# Side chains at a barrel strand: a minibinder case study

The target was an outer membrane beta-barrel protein from Flavobacterium, possibly one domain of it: MSLNHFNLNTIYGFELRSGFKGFFNYHFGSKWNYNQVKTTITNDFTNNISFLDLSFMFSKKFNIQLQSERYFFANLDSNNNKYYFLDLEARYTVKENKLTFFLSGNNLFNTTTFKNYNITDIDISKTEYKLQPRYILLKMEFRF

The starting design was an 89-residue minibinder: DSRRRRRLRDADDWADLLKEIKPDGDRATLIFRLDDSGTLLVAAVDKDGDIYSLELKGPDPDAADEFFDAVREALDRFFRMDDFDDLFA

In silico complex, binder last:
């Protein structure tokens, strides 16, 4: 037990987005959250959130979007400290104003549990979220 | 934050997804969702906004034939079959 502590928090990161909205577009970034907690001993850890989004506009009628994320929580045990997400969306218009297909894959890595914790001056809290399991969805829109 | 919120919001959202499809006079929508459990959810929203849905067993390893059979079954239940041959020709 320690009633006295010192807490240092530093956040740093970057984001880069394509400057031109052409056939291929990207948006990625990473953020680190460094924490140092000093009691009778010193503990530090760094959490990280990274993402990578890609967009492919192959034509007016065909595009694909990919979204991915990685979470790393250093202060959790190694079996529960990494979380990965991958989502896919594709749109294909067969005949304009007549038939359009949308294909999506949600949570393709099938990450169904997400644990997060927060450290304050007086408490440590953990939150566990249940997430929608992986699914694949096909939507067809058509006019008679 | 918005990414994490999106993933939480997506849990159990099948009924809400169907209600977000707005009527458009002459457009219909057909949706298939294959869950990780192997359940195939099938729904149609007609031009008037009426929603028809059912649950099927998902396809096995010979899934292409079963998938098209499932699509045809859903169409027979929600739409007249003779109008769809032109779409798949």
């Amino acid at each position: 037990m320690s009633l006295n502590h010192f807490n240092l928090n530093t956040i740093y990161g970057f984001e880069l987005r394509s400057g031109f909205k052409g056939f291929f577009n990207y948006h990625f970034g990473s953020k680190w959250n460094y924490n140092q907690v000093k009691t009778t001993i010193t503990n530090d850890f760094t959490n990280n959130i990274s993402f990578l989004d890609l967009s492919f506009m192959f034509s007016k009628k065909f595009n694909i979007q990919l979204q991915s994320e990685r979470y790393f929580f250093a202060n959790l045990d190694s079996n529960n400290n990494k979380y990965y997400f991958l989502d896919l969306e594709a749109r294909y218009t067969v005949k304009e104003n007549k038939l359009t297909f949308f294909l999506s894959g949600n949570n393709l890595f099938n990450t169904t549990t997400f644990k997060n914790y927060n450290i304050t001056d007086i408490d440590i809290s953990k939150t566990e979220y249940k997430l929608q399991p992986r699914y694949i969805l096909l939507k067809m829109e058509f006019r008679f | 934050d918005s990414r994490r919120r999106r993933r939480l919001r997506d849990a159990d959202d099948w009924a809400d997804l169907l209600k977000e499809i707005k009527p458009d006079g002459d457009r219909a929508t057909l949706i298939f969702r294959l869950d990780d459990s192997g359940t195939l959810l099938v729904a149609a929203v007609d031009k008037d906004g009426d929603i028809y849905s059912l649950e099927l067993k998902g396809p096995d390893p010979d899934a292409a034939d079963e998938f098209f059979d499932a699509v045809r079954e859903a169409l027979d239940r929600f739409f007249r079959m003779d109008d769809f041959d032109d779409l798949f020709a």

The site centered on the target's last strand. Binder residues 26 to 36 ran alongside it, pairing through backbone hydrogen bonds with target R134 to F144. The binder's first helix brought arginines to target D53, E69 and D87.

All structures and effects on binding came from computation, not experiment. Each variant was compared with the template, the best design up to that point.

## 1. Position 32

F to W at position 32 reduced predicted binding. The larger ring kept the backbone bond to target L138 and added side-chain contact with it. Binder D13 gained a hydrogen bond and R6 lost one, so the contacts gave no clear explanation. The starting design remained the template.

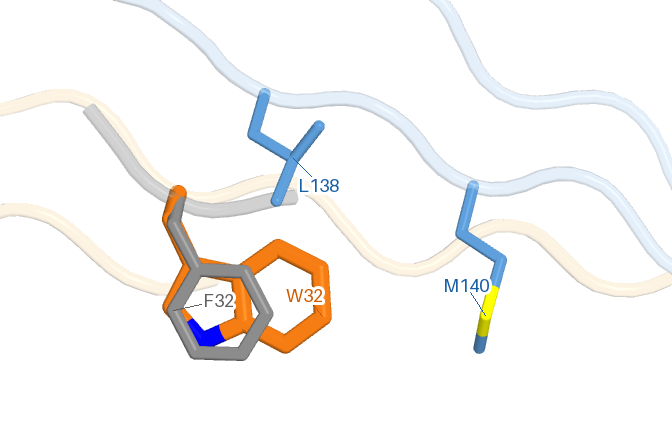
F to W at position 32 near target L138 and M140, with old side chains gray, new ones orange and target residues blue. In every panel, a dashed line is a polar contact in that particular model; the discussion ignores those that don't recur across predictions.

## 2. Positions 9, 33 and 34

R to S at position 9, R to M at 33 and L to K at 34 made predicted binding much weaker. No reliable pose emerged. Binder R33 had rested against target Y135 and L137, and L34 had paired with I136, so disturbed strand pairing was one possible cause.

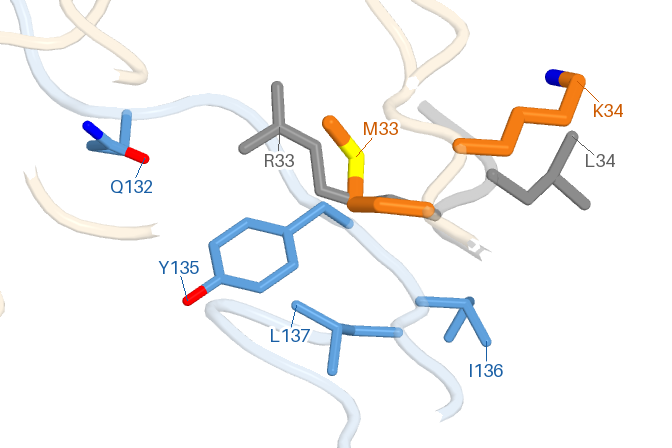
R to M at 33 and L to K at 34, with target Y135, I136 and L137.

## 3. Positions 4, 10 and 32

R to P at position 4, D to P at 10 and F to L at 32 had a strongly negative predicted effect, leaving the pose uncertain. Binder R4 had touched target F114. Proline lacks a backbone NH and may have disrupted the first helix, though that swap was not isolated.

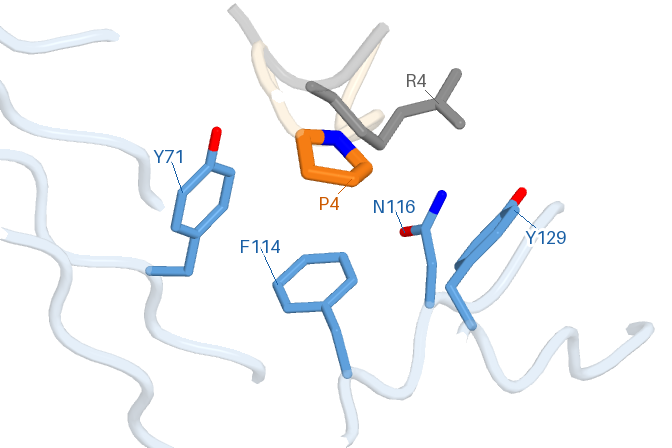
R to P at 4, with target Y71, F114, N116 and Y129.

## 4. Position 29

T to K at position 29 sharply reduced predicted binding, and the binder could not be placed reliably. Threonine, a branched residue suited to strands, had lain against target K139 and E141. Lysine might have paired with E141, but repulsion from K139 or a less stable strand may have dominated.

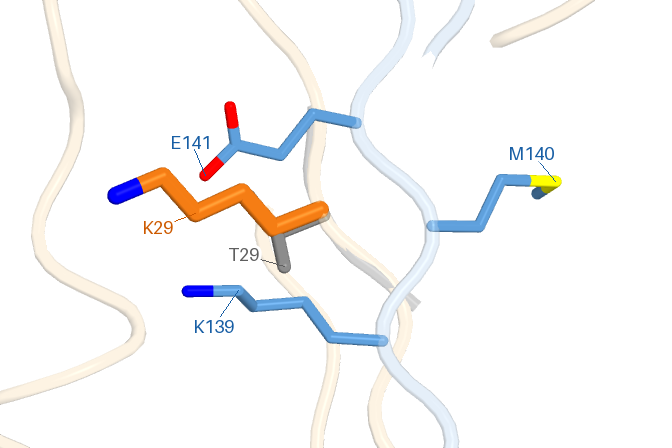
T to K at 29, with target K139, M140 and E141.

## 5. Positions 27, 32 and 36

R to Y at position 27, F to Y at 32 and D to E at 36 were expected to hurt greatly. Binder R27 had formed a salt bridge with target E141, which tyrosine cannot do, and D36 one with target R134. Without a trustworthy pose, the cause remained open.

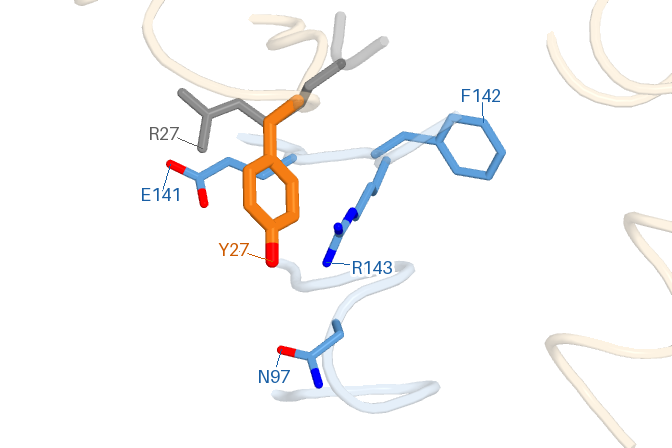
R to Y at 27, with target E141, F142 and R143.

## 6. Positions 11, 27 and 84

With A to S at position 11, R to A at 27 and F to L at 84, predicted binding was weaker. The pose shifted: alanine touched target R143 but gave up the salt bridge to E141, and binder D26 lost its bridge to R143. These losses plausibly contributed. Neither S11 nor L84 held a steady target contact.

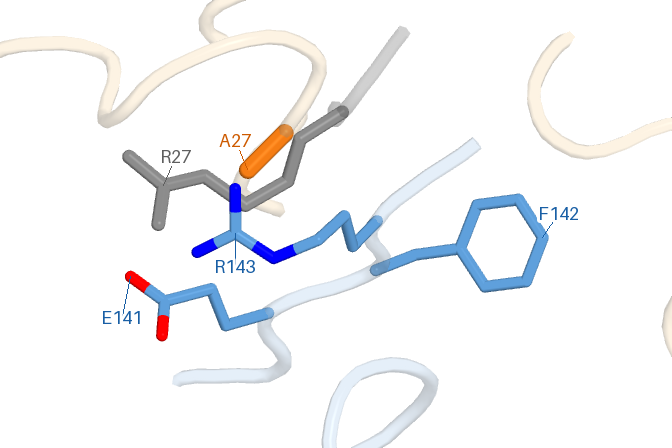
R to A at 27, with target E141, F142 and R143.

## 7. Positions 4, 7 and 27

R to Q at position 4, R to L at 7 and R to E at 27 greatly reduced predicted binding and left no dependable pose. Binder R7 had bridged target E69 and D87, and R27 had bridged E141. Stripping positive charge from beside these acids was a likely cost.

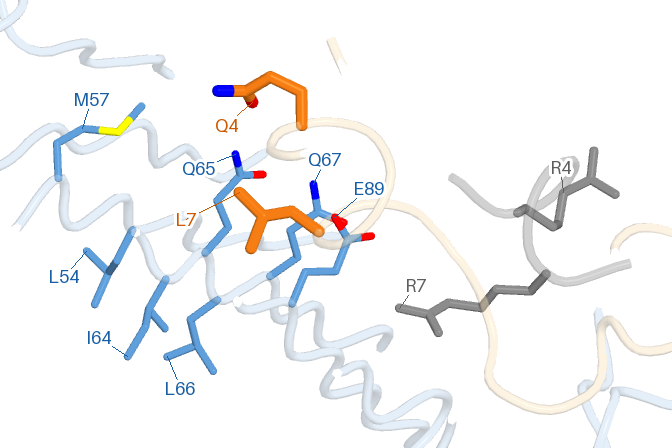
R to L at 7 and R to Q at 4, laid onto the template's pose, with target Q65, L66, Q67 and E89.

## 8. Positions 27, 28 and 79

The predicted effect of R to H at position 27, A to F at 28 and F to I at 79 was strongly negative. Binder A28 and F79 had both nestled against target F142 and F144. A ring at 28 may have crowded this spot, but the pose was too uncertain to tell.

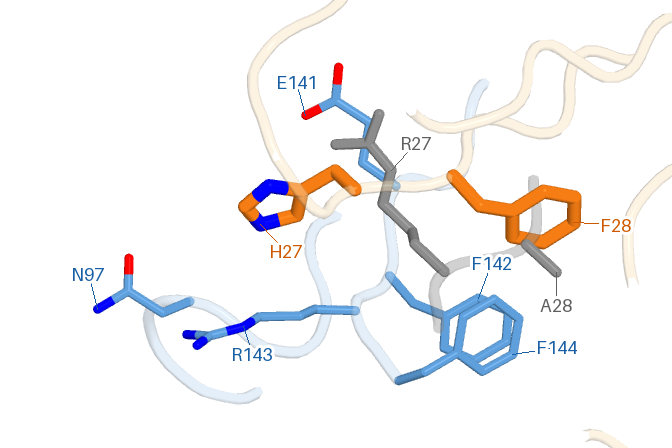
A to F at 28 and R to H at 27, with target E141 to F144.

## 9. Positions 7, 30 and 32

R to Y at position 7, L to S at 30 and F to Y at 32 left predicted binding far weaker, with no settled pose. Tyrosine could not replace binder R7's salt bridges, and small, polar serine was probably a poor substitute for leucine against target M140.

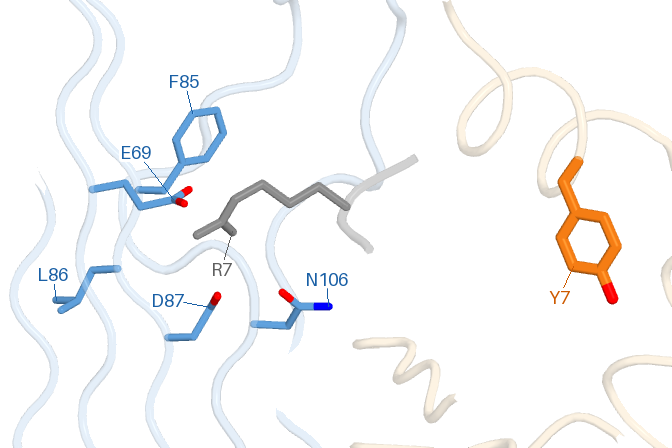
R to Y at 7, laid onto the template's pose, with target E69, F85 and D87.

## 10. Position 36

D to G at position 36 improved predicted binding. Glycine gave up a hydrogen bond to target N110 and a salt bridge to R134, but kept the backbone bond to R134. In the binder's third helix, D65 took over that salt bridge and F68 reached target L108 and F109. Removing the side chain perhaps let this helix settle against the barrel. This variant became the template.

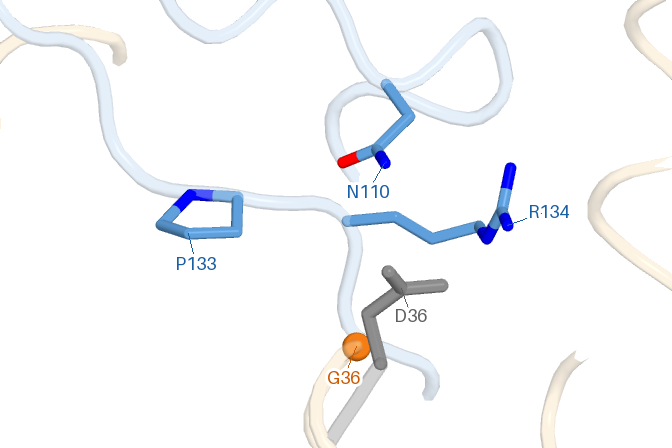
D to G at 36, with target N110, P133 and R134.

## 11. Position 13

D to L at position 13 was expected to hurt badly, and no reliable pose was found. Aspartate had only grazed target Y135, too little to explain the result. It may instead have supported the binder's own loop.

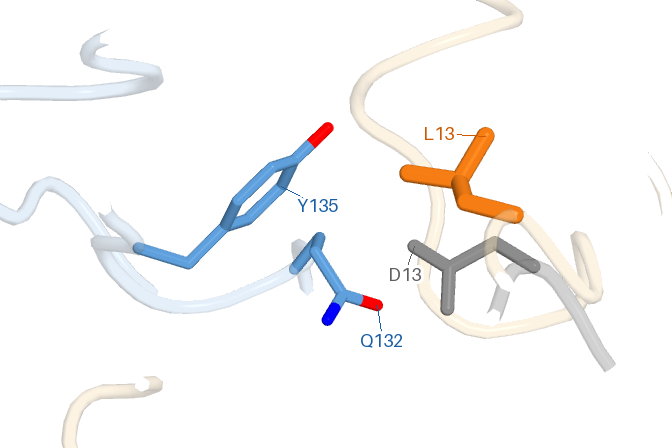
D to L at 13, with target Q132 and Y135.

## 12. Positions 30, 65 and 68

L to M at position 30, D to T at 65 and F to L at 68 greatly weakened predicted binding. Methionine preserved the contacts with target M140. However, T65 lost the bridge to target R134, and L68 no longer reached target L86, L108 or F109. Despite new contacts farther along the binder, the third helix's loosened grip seemed the likeliest cause.

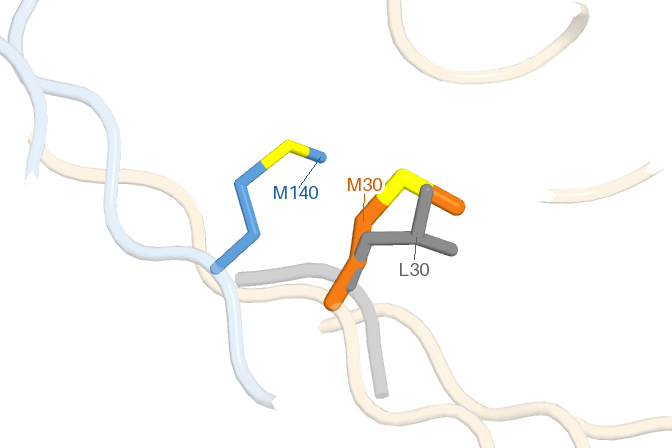
L to M at 30, with target M140.

## 13. Positions 1, 47 and 83

D to N at position 1, K to R at 47 and D to E at 83 had a large negative predicted effect. None of the original residues had steadily touched the target. Arginine now met target F144, and glutamate brushed it. Elsewhere, binder F68, M81 and D82 lost contacts with target F109, R70 and K82, respectively, which may have outweighed that gain.

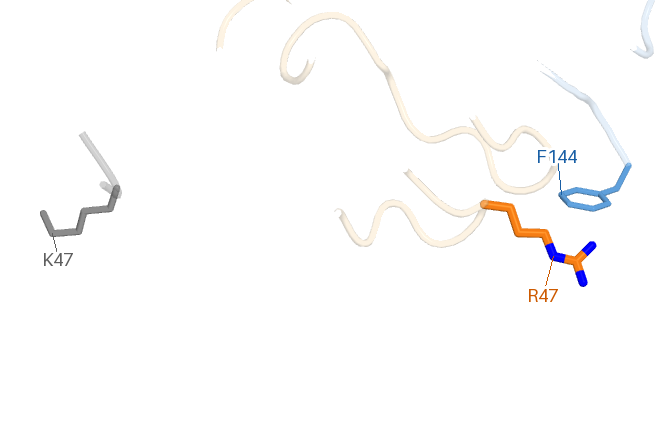
K to R at 47, with the old binder laid onto the new pose beside target F144.

## 14. Positions 4, 34 and 83

Predicted binding fell steeply with R to P at position 4, L to K at 34 and D to E at 83. The pose was unresolved. Binder R4 had only skimmed target F114, so a distorted helix, or new charge in the strand beside target I136, seemed likelier than loss of that contact.

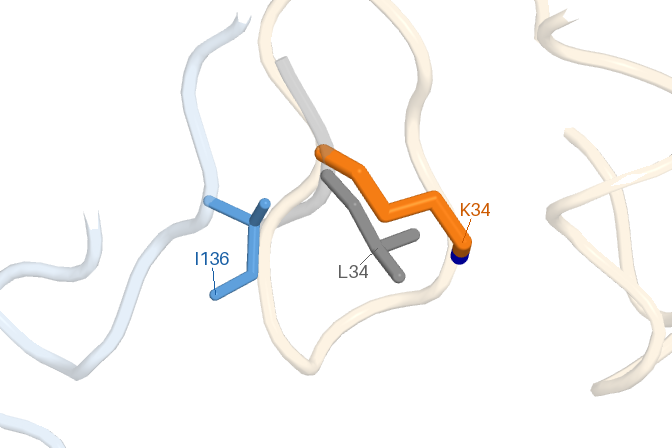
L to K at 34, with target I136.

## 15. Positions 3, 26 and 34

R to M at position 3, D to E at 26 and L to D at 34 made predicted binding much weaker. Methionine left target D53 and E69 for F114 and L131, while binder R4 took over the bridge to D53. Binder E26 bridged target R143 but lacked the backbone bond to F144, and D34 still paired with I136. The losses suggested a poorer overall fit.

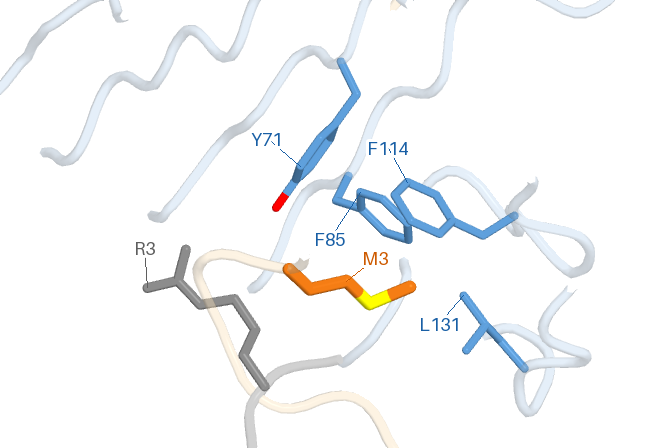
R to M at 3, with the old binder laid onto the new pose beside target F85, F114 and L131.

## 16. Positions 47, 84 and 87

K to R at position 47, F to L at 84 and L to A at 87 made predicted binding stronger. Arginine gained target F144, leucine gave up contact with target W32, and position 87 still made no steady contact. Binder F79 reached target L52, and D82 bridged target R70. Smaller side chains may have let the last helix sit better, but no swap could be credited alone: R47 and L84 had each appeared in a weaker variant. All three were carried into the template.

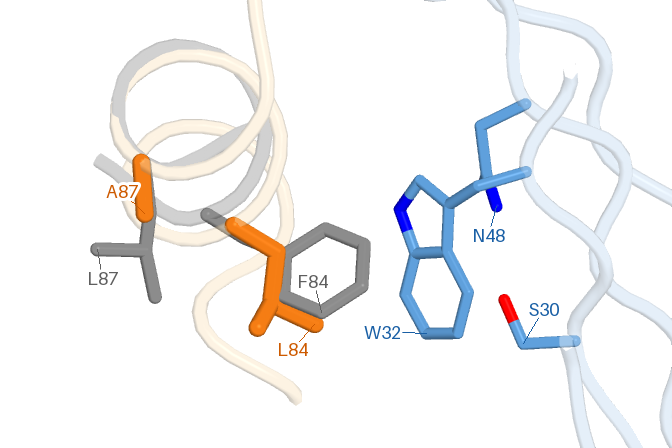
F to L at 84 and L to A at 87, with target S30, W32 and N48.

## 17. Positions 31, 40 and 80

I to L at position 31, L to W at 40 and R to D at 80 sharply reduced predicted binding. Leucine kept isoleucine's contacts with target L137 and K139, and the other two positions stayed off the interface. The damage appeared indirect: binder F68, D76 and F79 lost their holds on target L86, R70 and L52, respectively.

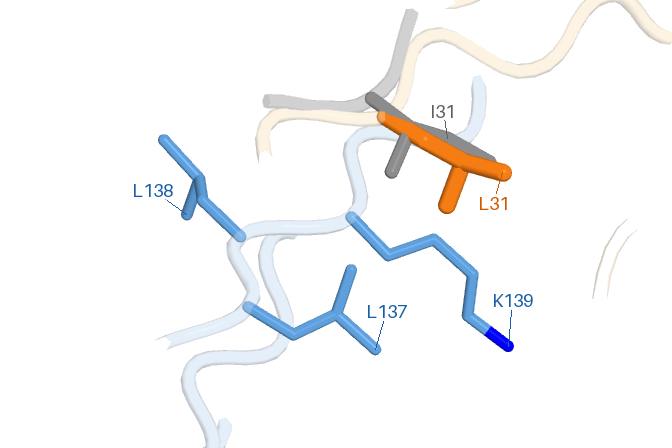
I to L at 31, with target L137, L138 and K139.

## 18. Positions 27, 32 and 34

R to S at position 27, F to L at 32 and L to K at 34 were expected to hurt severely, and gave no credible pose. The original residues had met target E141, L138 and I136, respectively. Changing all three may have destabilized the binder's pairing strand.

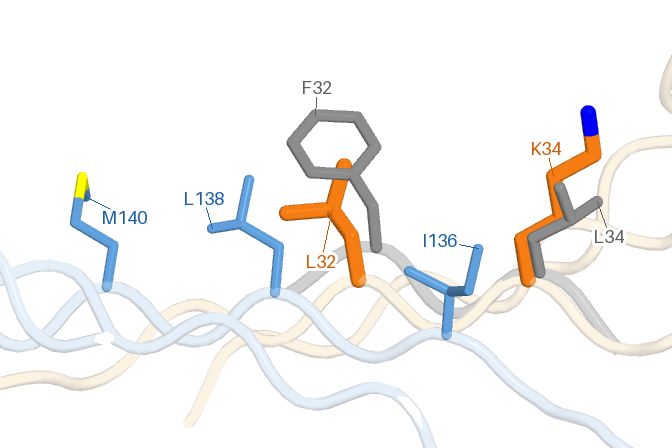
F to L at 32 and L to K at 34, with target I136, L138 and M140.

## 19. Positions 8, 34 and 65

With L to P at position 8, L to R at 34 and D to E at 65, the predicted effect was strongly negative and the pose undetermined. Binder L8 had leaned on target Y129, L34 had paired with I136, and D65 had bridged R134. Proline in the helix and charge in the strand were both plausible causes.

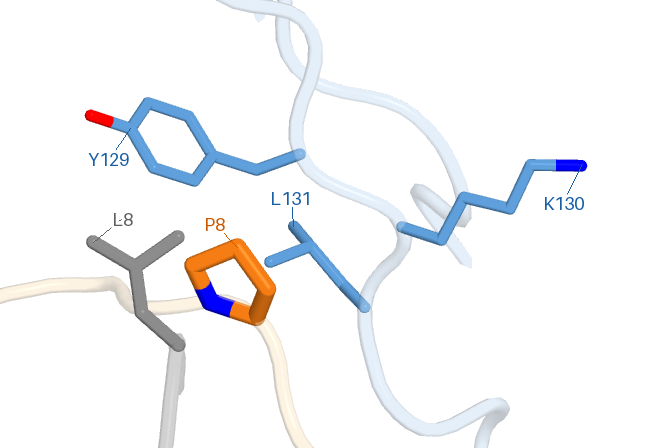
L to P at 8, with target Y129, K130 and L131.

## What the predictions favor

Variant 16 was the overall best, with a confidently modelled interface and much stronger predicted binding than the start. It carried G36, R47, L84 and A87: DSRRRRRLRDADDWADLLKEIKPDGDRATLIFRLDGSGTLLVAAVDRDGDIYSLELKGPDPDAADEFFDAVREALDRFFRMDDLDDAFA

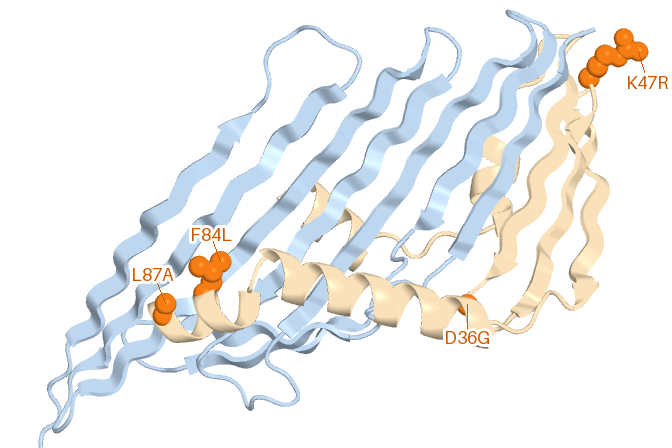
The final complex, with the target pale blue, the binder pale orange and side chains that differ from the start as orange spheres.

The predictions favored a binder strand paired with target R134 to F144, with small A28, branched T29 and I31, hydrophobic L30, F32 and L34, and glycine over aspartate at 36. Around it, they favored complementary charges: binder R3 and R7 at target D53, E69 and D87; D24 and D26 at target R143; R27 near target E141; D65 at target R134; and D76, D82 and D85 at target R70. Aromatic binder residues covered hydrophobic patches, with F68 on target L86, L108 and F109, F79 on target L52, and F88 on target Y12 and W32.

Single swaps argued against lysine at 29, tryptophan at 32 and leucine at 13. More tentatively, since these were only tested in combination, the predictions disfavored charge at 34, proline in the first helix, and replacing the arginines at 3, 7 or 27.